The target is a SnoaL-like polyketide cyclase from Hyphomicrobiales, or possibly one domain of it: MTTIDTGKAYIKAVQTGDQATLGELLSPQVIWHQPGNNQFSGTKNGIAEFGAMMGAMMAKSGGSFAITHAHRYLANGDLVAIEIEFAGQREGAKVDQSGIDLLRVQDGKIVEVWLFSSDPEEEDQFWGK

The starting binder is an antibody Fv: VH: QVQLQESGPGLVKPSETLSLTCTVSGFLVGNYFNHWVRQAPGKGLEWLGVIDDDGGTKYNTPFTSRLTISVDTSKNQFSLKLSSVTAADTAVYYCARLYSGALDHWGQGTLVTVSS VL: EIVLTQSPDFQSVTPKEKVTITCRASQSVSRHLHWYQQKPDQSPKLLIKHIIFLQSGIPSRFSGSGSGTDFTLTINSLEAEDAATYYCQQDKDDPWTFGQGTKLEIK

The predicted pose of the binder on its target:
């Protein structure tokens, strides 16, 4: 599986809510970097911390949060940068913007992720403190 | 497995209140935004409203004065009440769950007829 | 309120042919456009969300395209079980609205 193929599988798993496939794509030692200054911001070390964050995000968004587009997959060695759009809506807060998901892939596994948001303040208000 | 099931009276008299309950399983009703949609016989789909995880509601404009959506987390249910019904409210009523930005699971629907 | 207008309202179709259904929004819905299939006497079933993303379990002969105000659902090689009514739906703005539906029947 190429680095781009891994990026496409990642987007599909996130889009379909396929947590089992997402868990297989991620290294158990994955390092995950959330942007901004909200309750989910910062580094998650390992699959257990990532999983806890994803569960809390699902509950906070009531199922409204989604990747709404993936434009391009741009590879450089073991990295793939994915141009995305994402959105969510809950009482009192809305997010609808673009960003980048940067994935490092080693041996068909995602070992590190950096998320970038075009408007971190909007996203911070959506997730809350 | 995710399931939603509508229940309630199939016949309602004009001017009375239509009352339906959606019983869900495979997920906690309080963790997802949940919707009501209806379909008059032979017609298209009409969005009625939503209840969010905080119990907040939004309703389609024609229904704002007549519609109440509520949730009972202890029974894993959410409900619809539509007051002052007329024959125009005869429809199949569906409940549905929001997941990852779309209505991914729907109940089987229940026909409610408004007739004297 | 955003009005979604589908075309055609009805189409009689032959198996294995390509079918195209359009949905036009009265103002931009950005990427907040979804497609549902409703077979006779059944509840609606999510096919495609956010224009292009196939729901899990949906055959690859279904695809979506478009942007902004103009959207297309394509069935690349029609099968008999695809006889149904198809709806587009937007959630860009409240209230959520559906298109009027496109009914496909087998010749």
């Amino acid at each position: 599986m190429t680095t781009i193929d891994t990026g496409k599988a990642y987007i599909k798993a996130v889009q379909t809510g396929d947590q089992a496939t997402l868990g297989e794509l991620l290294s158990p030692q994955v390092i995950w970097h959330q942007p901004g200054n909200n309750q989910f911001s910062g580094t998650k070390n390992g699959i257990a911390e990532f999983g806890a964050m994803m569960g809390a995000m699902m509950a906070k968004s009531g199922g409204s949060f989604a990747i709404t587009h993936a434009h391009r997959y741009l590879a450089n060695g073991d990295l793939v940068a994915i141009e995305i759009e994402f959105a969510g809506q809950r009482e009192g807060a809305k997010v609808d913007q673009s960003g980048i998901d940067l994935l490092r892939v080693q041996d068909g596994k995602i070992v590190e992720v950096w998320l970038f948001s075009s408007d971190p303040e909007e996203e911070d208000q959506f997730w809350g403190k | 497995q995710v399931q939603l099931q509508e229940s309630g009276p199939g016949l309602v008299k004009p001017s009375e209140t239509l009352s339906l309950t959606c019983t869900v399983s495979g997920f906690l009703v309080g963790n997802y935004f949940n919707h009501w949609v209806r379909q008059a016989p032979g017609k298209g789909l009409e969005w009625l409203g939503v209840i969010d995880d905080d119990g907040g509601t939004k309703y389609n404009t024609p229904f704002t004065s007549r519609l109440t959506i509520s949730v009972d987390t202890s029974k894993n249910q959410f409900s619809l009440k539509l007051s002052s019904v007329t024959a125009a409210d005869t429809a199949v009523y569906y409940c549905a769950r929001l997941y990852s930005g779309a209505l991914d699971h729907w109940g089987q629907g229940t026909l409610v007829t408004v007739s004297s | 309120e955003i009005v979604l207008t589908q075309s055609p309202d009805f189409q009689s179709v032959t198996p294995k042919e390509k079918v195209t259904i359009t949905c036009r929004a009265s103002q931009s819905v950005s990427r907040h456009l979804h497609w549902y299939q409703q077979k006779p006497d059944q509840s609606p079933k999510l096919l495609i969300k956010h224009i292009i993303f196939l729901q899990s379990g949906i055959p690859s002969r279904f695809s979506g395209s478009g942007s902004g105000t103009d959207f297309t659902l394509t069935i690349n090689s029609l099968e008999a079980e695809d006889a149904a009514t198809y709806y587009c739906q937007q959630d860009k703005d409240d209230p959520w609205t559906f298109g009027q539906g496109t009914k496909l029947e087998i010749k």

The site centres on the target loop from Gly62 to Phe65. Around it lie helical residues such as Gln15, Thr16 and Met58, strands carrying Thr68, His69, Arg90 and Asp96, and another loop residue, Glu91. Target residues have no prefix, while H: and L: mark the binder's heavy and light chains, each numbered sequentially. All structures and binding outcomes here come from evaluating computer-modelled interfaces, and none is measured.

In the starting design, H:Asn31 in CDR-H1 and H:Asp53 in CDR-H2 graze the region around Ala59, while L:His32 in CDR-L1 hydrogen-bonds to Asp96. Is the H:Asn31→Tyr + H:Asp53→Ala + L:His32→Tyr mutant predicted to bind worse than the start?

Result: Yes, it is worse. H:Tyr31 rests on Ala59, and L:Tyr32 reaches Ala87 while keeping the Asp96 bond. However, H:Ala53 has no steady partner, and packing is lost between H:Phe33 and Ser64 and between framework residue L:Lys49 and Gln15. The larger rings may gain their contacts by unsettling others.

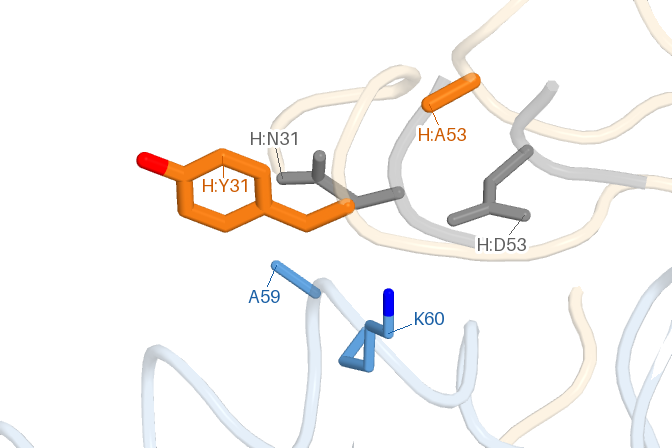
H:Asn31→Tyr + H:Asp53→Ala beside Ala59 and Lys60, with old side chains gray, new ones orange and target residues blue. The close-ups each come from a single predicted structure, whose polar contacts are dashed; some don't hold up in repeat predictions, and the text doesn't count them.

Take the same light contact at H:Asn31 and the same bond from L:His32 to Asp96. Does H:Asn31→Met + L:His32→Asn sacrifice predicted binding strength?

Result: Yes, a great deal. The mutant has no reliable placement on the target, so its contacts cannot be read. Asparagine may be too short to reach Asp96, but either substitution could be responsible.

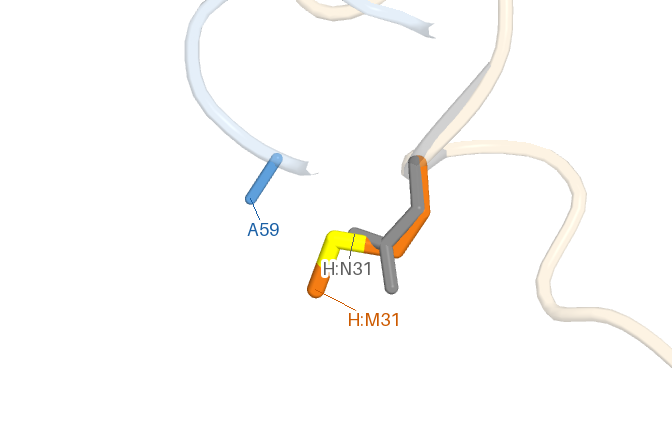
H:Asn31→Met near Ala59, laid onto the earlier pose.

H:Gly101 in CDR-H3 bonds backbone to backbone with Gly63, and H:Asp53 brushes Ala59 and Lys60. Were the binder to carry H:Asp53→Gly + H:Gly101→Leu, how would it be expected to fare?

Result: Likely worse than the start. H:Leu101 lies against Ser64, Ala87 and Gln89, and L:His50 gains Ala66, but the backbone bond disappears, as does the packing of H:Leu98 on Gly63. H:Gly53 makes no lasting contact. A bulky side chain at H:101 plausibly changes how CDR-H3 sits.

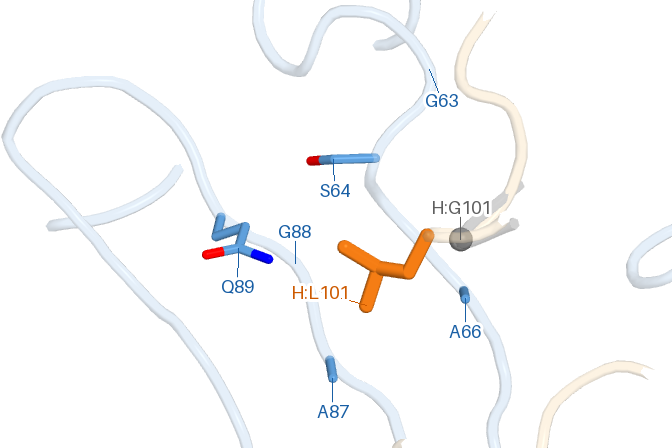
H:Gly101→Leu among Gly63, Ser64, Ala87 and Gln89.

In CDR-L1, L:Arg31 lies against and hydrogen-bonds to Thr68 and His69, and L:His32 holds Asp96, while H:Gly101 pairs with Gly63. Is predicted binding worse or better with H:Gly101→Ser + L:Arg31→Leu + L:His32→Arg?

Result: Much worse, with no dependable model of the complex. Leucine cannot supply arginine's side-chain hydrogen bonds, which may contribute, although three bonding positions change at once.

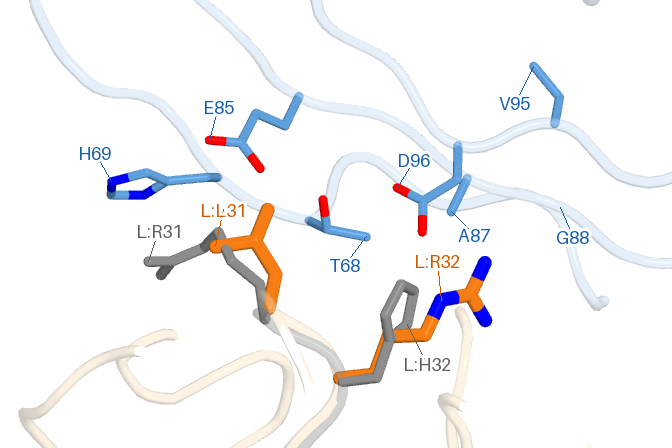
L:Arg31→Leu + L:His32→Arg near Thr68, His69 and Asp96, laid onto the earlier pose.

H:Phe33 in CDR-H1 nestles among Ser61, Gly62, Ser64, Gln89 and Arg90, and its backbone bonds to that of Gly62. H:Tyr99 in CDR-H3 covers Gly17 and Met58. Is the H:Phe33→Trp + H:Tyr99→Ser mutant predicted to bind worse than the start?

Result: Yes, far worse, and its position on the target is uncertain. Tryptophan may overfill its niche, and serine may leave the hydrophobic Met58 uncovered.

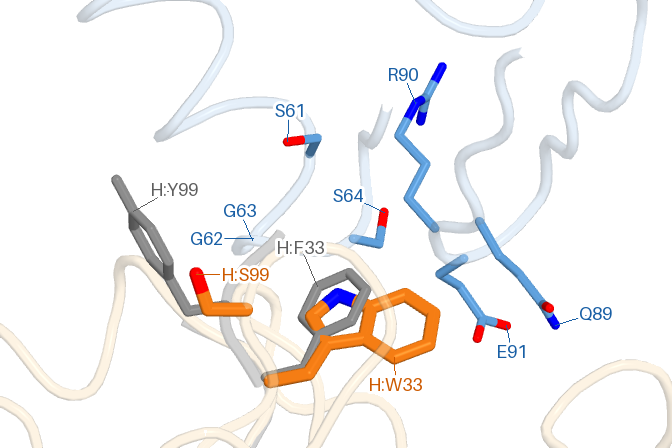
H:Phe33→Trp + H:Tyr99→Ser on the earlier pose, with Ser61 to Ser64 and Gln89 to Glu91.

Two acids sit at the margins: H:Asp53 skims Ala59 and Lys60, and L:Asp94 in CDR-L3 skims Gln89. Does H:Asp53→Glu + L:Asp94→Asn sacrifice computed binding strength?

Result: No, strength is roughly preserved, and the start remains the best design so far. Both new residues keep the same faint contacts, though L:Lys49 stops packing against Gln15. Conservative changes at these edges appear to matter little.

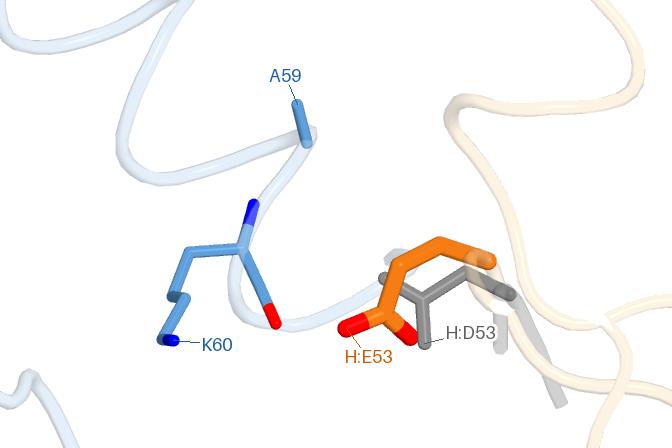
H:Asp53→Glu beside Ala59 and Lys60.

H:Asp54 in CDR-H2 only just reaches Glu91, and L:Leu54 in CDR-L2 only just reaches Thr16. Were the binder to carry H:Asp54→Ser + L:Leu54→Phe, how would it fare in the prediction?

Result: Likely far worse than the start. No trustworthy bound arrangement emerges, and the slight original contacts do not explain so large a drop.

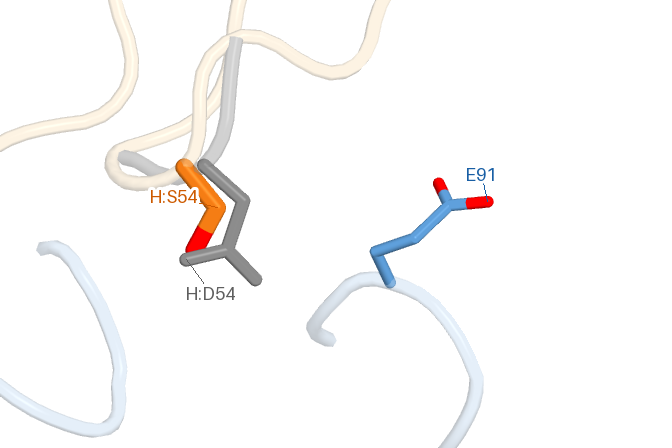
H:Asp54→Ser near Glu91, laid onto the earlier pose.

H:Phe33 and H:Leu98 of CDR-H3 both press on the central loop, the leucine at Gly63 and Ser64, while L:Arg31 holds Thr68 and His69. Is modelled binding worse or better with H:Phe33→Leu + H:Leu98→Ser + L:Arg31→Thr?

Result: Worse by a wide margin, and the new contacts cannot be assigned. All three side chains shrink, which probably removes packing from three binder loops together.

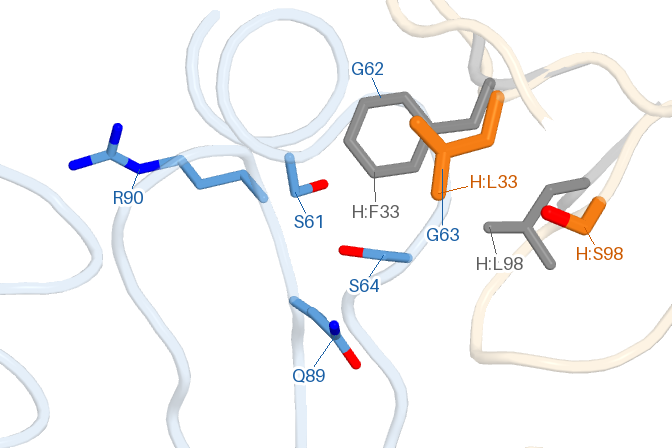
H:Phe33→Leu + H:Leu98→Ser on the earlier pose, with Ser61 to Ser64, Gln89 and Arg90.

Along CDR-H1, H:Asn31 grazes the target, H:Tyr32 leans on Met58, and H:Phe33 spans the central loop and Arg90. Is the H:Asn31→Thr + H:Tyr32→Leu + H:Phe33→Thr mutant predicted to bind worse than the start?

Result: Yes, much worse, with no convincing docked structure. Removing two adjacent aromatic rings may cost this loop much of its contact surface.

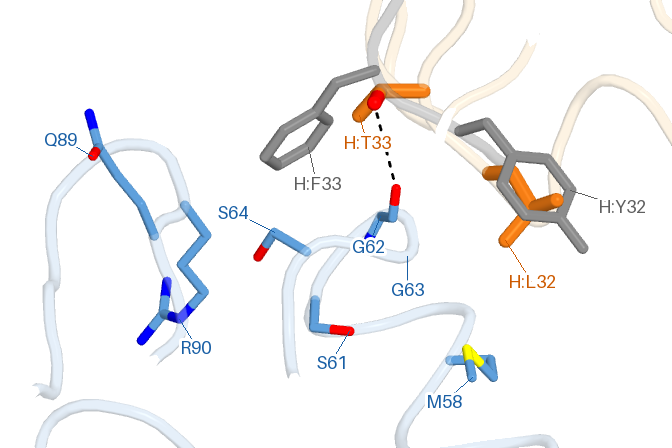
H:Tyr32→Leu + H:Phe33→Thr near Met58, Ser61 to Ser64 and Arg90.

H:Asp52 in CDR-H2 sits close to Glu91, another negative charge, and H:Phe33 touches the neighbouring Arg90 as well as the central loop. Does H:Phe33→His + H:Asp52→Tyr sacrifice predicted binding strength?

Result: No, strength improves greatly, and this becomes the best design so far. H:His33 keeps the Gly62 backbone bond and the packing against Gly62 and Arg90, trading its other packing for a hydrogen bond to the Ser61 backbone. H:Tyr52 lies against Glu91, and H:Tyr32 gains Gly63. A polar ring probably suits the exposed backbone, and losing the acid should ease repulsion, but the two effects cannot be separated.

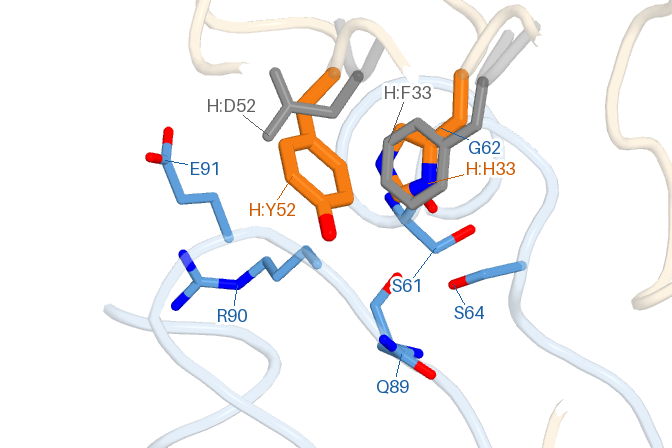
H:Phe33→His + H:Asp52→Tyr with Ser61, Gly62, Arg90 and Glu91.

With that pair carried forward, H:Ser100 in CDR-H3 holds Gly63 through its backbone, and L:Ser30 in CDR-L1 has no steady partner. Were the binder to carry H:Ser100→Leu + L:Ser30→Lys, how would it be expected to fare?

Result: Likely far better, so both substitutions join the best design so far. H:Leu100 retains the backbone bond and adds packing against Thr16, and L:Lys30 forms a salt bridge with Asp96, although H:Tyr99 slips off Gly17. The gain may come from giving two underused positions side chains long enough to reach the target.

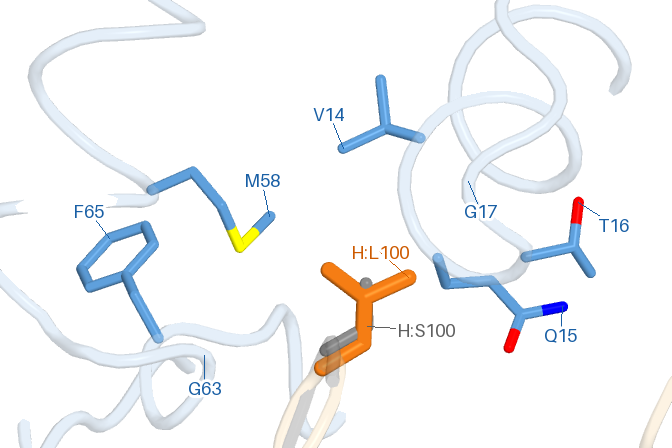
H:Ser100→Leu near Thr16, Gly17, Met58 and Gly63.

H:His33 now bonds to Ser61 and Gly62 and rests on Arg90, while L:Arg31 bonds to the Thr68 backbone and lies along Thr68 and His69. Is predicted binding worse or better with H:His33→Ser + L:Arg31→Ser?

Result: Far worse. H:Ser33 keeps only the Gly62 backbone bond. L:Ser31 touches Thr68 and bonds to Glu85, but L:Phe53 loses Thr68. New contacts elsewhere with Gly62 and Gln15 apparently cannot replace what the larger side chains provide.

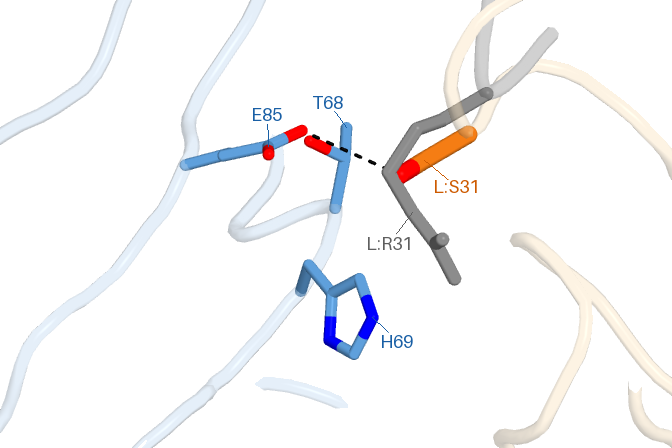
L:Arg31→Ser beside Thr68, His69 and Glu85.

The ring of H:His33 sits between Gly62 and Arg90, and that of H:Tyr52 covers Glu91. Is the H:His33→Thr + H:Tyr52→Ala mutant predicted to bind worse than the best design so far?

Result: Yes, far worse. H:Thr33 hydrogen-bonds to Gly62 but loses the Ser61 bond and the ring's packing, and H:Ala52 has no stable contact. H:Asp53 gains Gly62 and H:Leu100 gains Met58, without rescuing the mutant. Since no acid returns at H:52, one or both rings probably contribute something beyond charge relief.

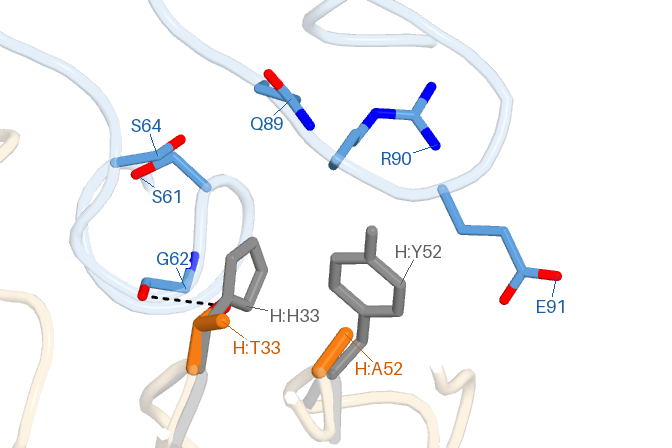
H:His33→Thr + H:Tyr52→Ala with Ser61, Gly62, Arg90 and Glu91.

H:Leu98 touches Gly63 and Ser64, L:Lys30 pairs with Asp96, and L:Phe53 in CDR-L2 covers Gln15, Thr68 and His69. Does H:Leu98→Ile + L:Lys30→Ser + L:Phe53→Ile sacrifice modelled binding strength?

Result: No, strength is about the same, and the mutant is not carried forward. H:Ile98 keeps leucine's contacts, the salt bridge goes, L:Ile53 retains only Gln15, and H:Tyr52 gains Arg90. This hints that H:Leu100 matters more than L:Lys30 in their shared gain, unless the other substitutions here mask a loss.

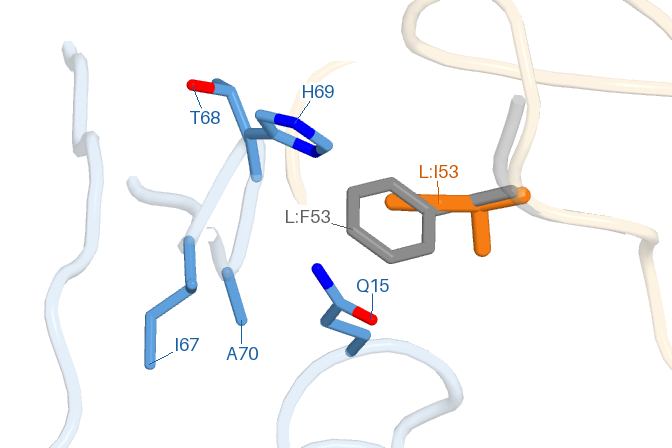
L:Phe53→Ile near Gln15, Thr68 and His69.

L:Phe53 thus still covers Gln15, Thr68 and His69. H:Asp53 brushes Ala59, Lys60 and Gly62, and L:Asp91 in CDR-L3 brushes Gln89. Were the binder to carry H:Asp53→Ala + L:Phe53→Ile + L:Asp91→Asn, how would it fare in the prediction?

Result: Likely better, and all three enter the best design so far. L:Ile53 rests on Gln15, while the other two make little or no contact. Elsewhere, H:His33 adds a bond to the Gln89 backbone, H:Tyr52 gains Arg90 and H:Tyr99 regains Gly17, while Gly63 loses its packing with H:Leu98 and its bond with H:Gly101. Shedding two acids may help near Glu91 and Asp96, but no single substitution can be credited.

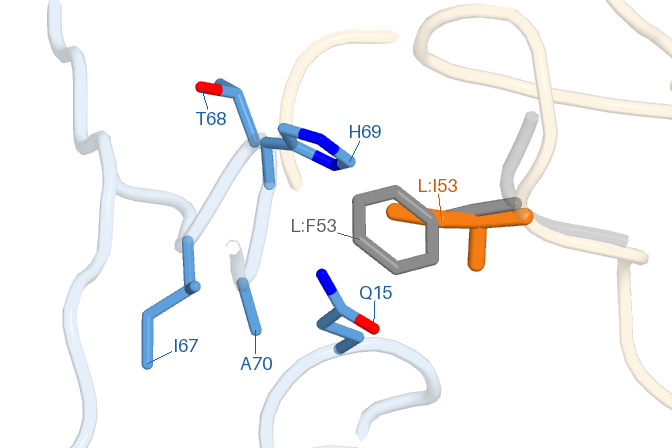
L:Phe53→Ile with Gln15 and Ile67 to Ala70.

H:Gly101 now only skims Gly63, Ser64 and Ala66. L:His50 in CDR-L2 leans on Thr68, and the backbone of L:Lys92 in CDR-L3 bonds to Lys94. Is computed binding worse or better with H:Gly101→Val + L:His50→Asn + L:Lys92→Tyr?

Result: Worse. L:Asn50 and L:Tyr92 preserve the old contacts, and H:Val101 merely grazes Ala66 and Thr68. Packing is lost between L:Lys30 and Asp96 and between L:Arg31 and Thr68. Every mutant replacing H:Gly101 fares worse, suggesting a need for glycine's size or flexibility, though it never changes alone.

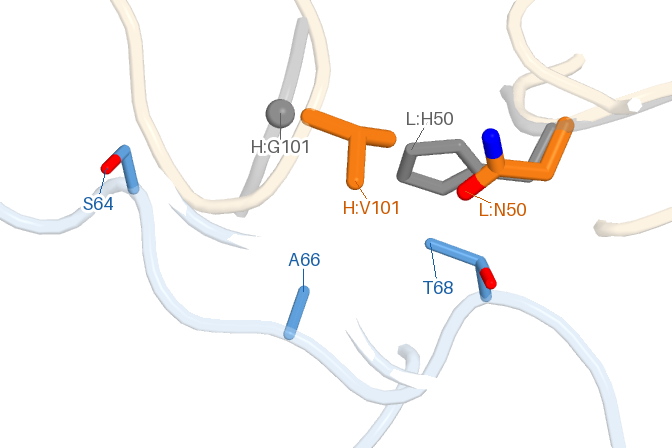
H:Gly101→Val + L:His50→Asn beside Ser64, Ala66 and Thr68.

The best design overall carries H:Phe33→His + H:Asp52→Tyr + H:Asp53→Ala + H:Ser100→Leu + L:Ser30→Lys + L:Phe53→Ile + L:Asp91→Asn. Its interface is modelled with confidence, and it is predicted to bind far better than the start.

Its sequence is: VH: QVQLQESGPGLVKPSETLSLTCTVSGFLVGNYHNHWVRQAPGKGLEWLGVIYADGGTKYNTPFTSRLTISVDTSKNQFSLKLSSVTAADTAVYYCARLYLGALDHWGQGTLVTVSS VL: EIVLTQSPDFQSVTPKEKVTITCRASQSVKRHLHWYQQKPDQSPKLLIKHIIILQSGIPSRFSGSGSGTDFTLTINSLEAEDAATYYCQQNKDDPWTFGQGTKLEIK

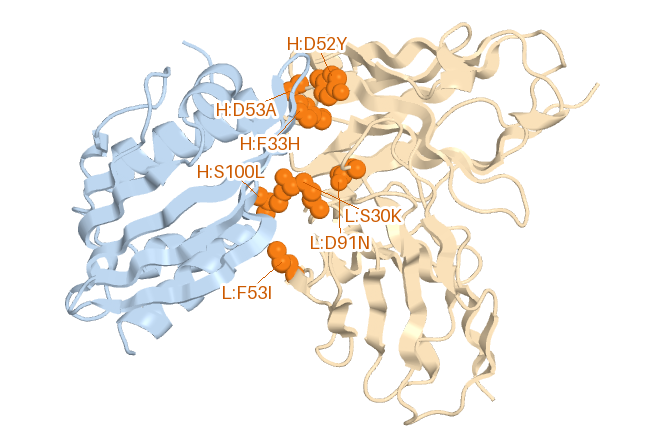
The whole final complex, with the target pale blue, the binder pale orange and side chains that differ from the start as orange spheres.

What, then, does this target want from a binder? The predictions favor a close fit to the backbone of its central loop. That means histidine at H:33, able both to pack and to hydrogen-bond, together with tyrosine rather than an acid at H:52, facing Arg90 and Glu91. In CDR-H3 they favor leucine at H:100, which bonds to Gly63 while reaching Thr16 and Ala66, followed by glycine at H:101. The tyrosines at H:32 and H:99 cover Met58.

On the light chain, the favored designs keep L:Arg31 against Thr68 and His69 and L:His32 bonded to Asp96. The L:Lys30 salt bridge may be optional, and isoleucine appears acceptable at H:98 and L:53. Because the substitutions all come in groups, each preference is an inference. With that caution, the predictions argue against small residues at H:33 and L:31, added bulk at H:101, and stripping away the aromatic rings that frame the central loop.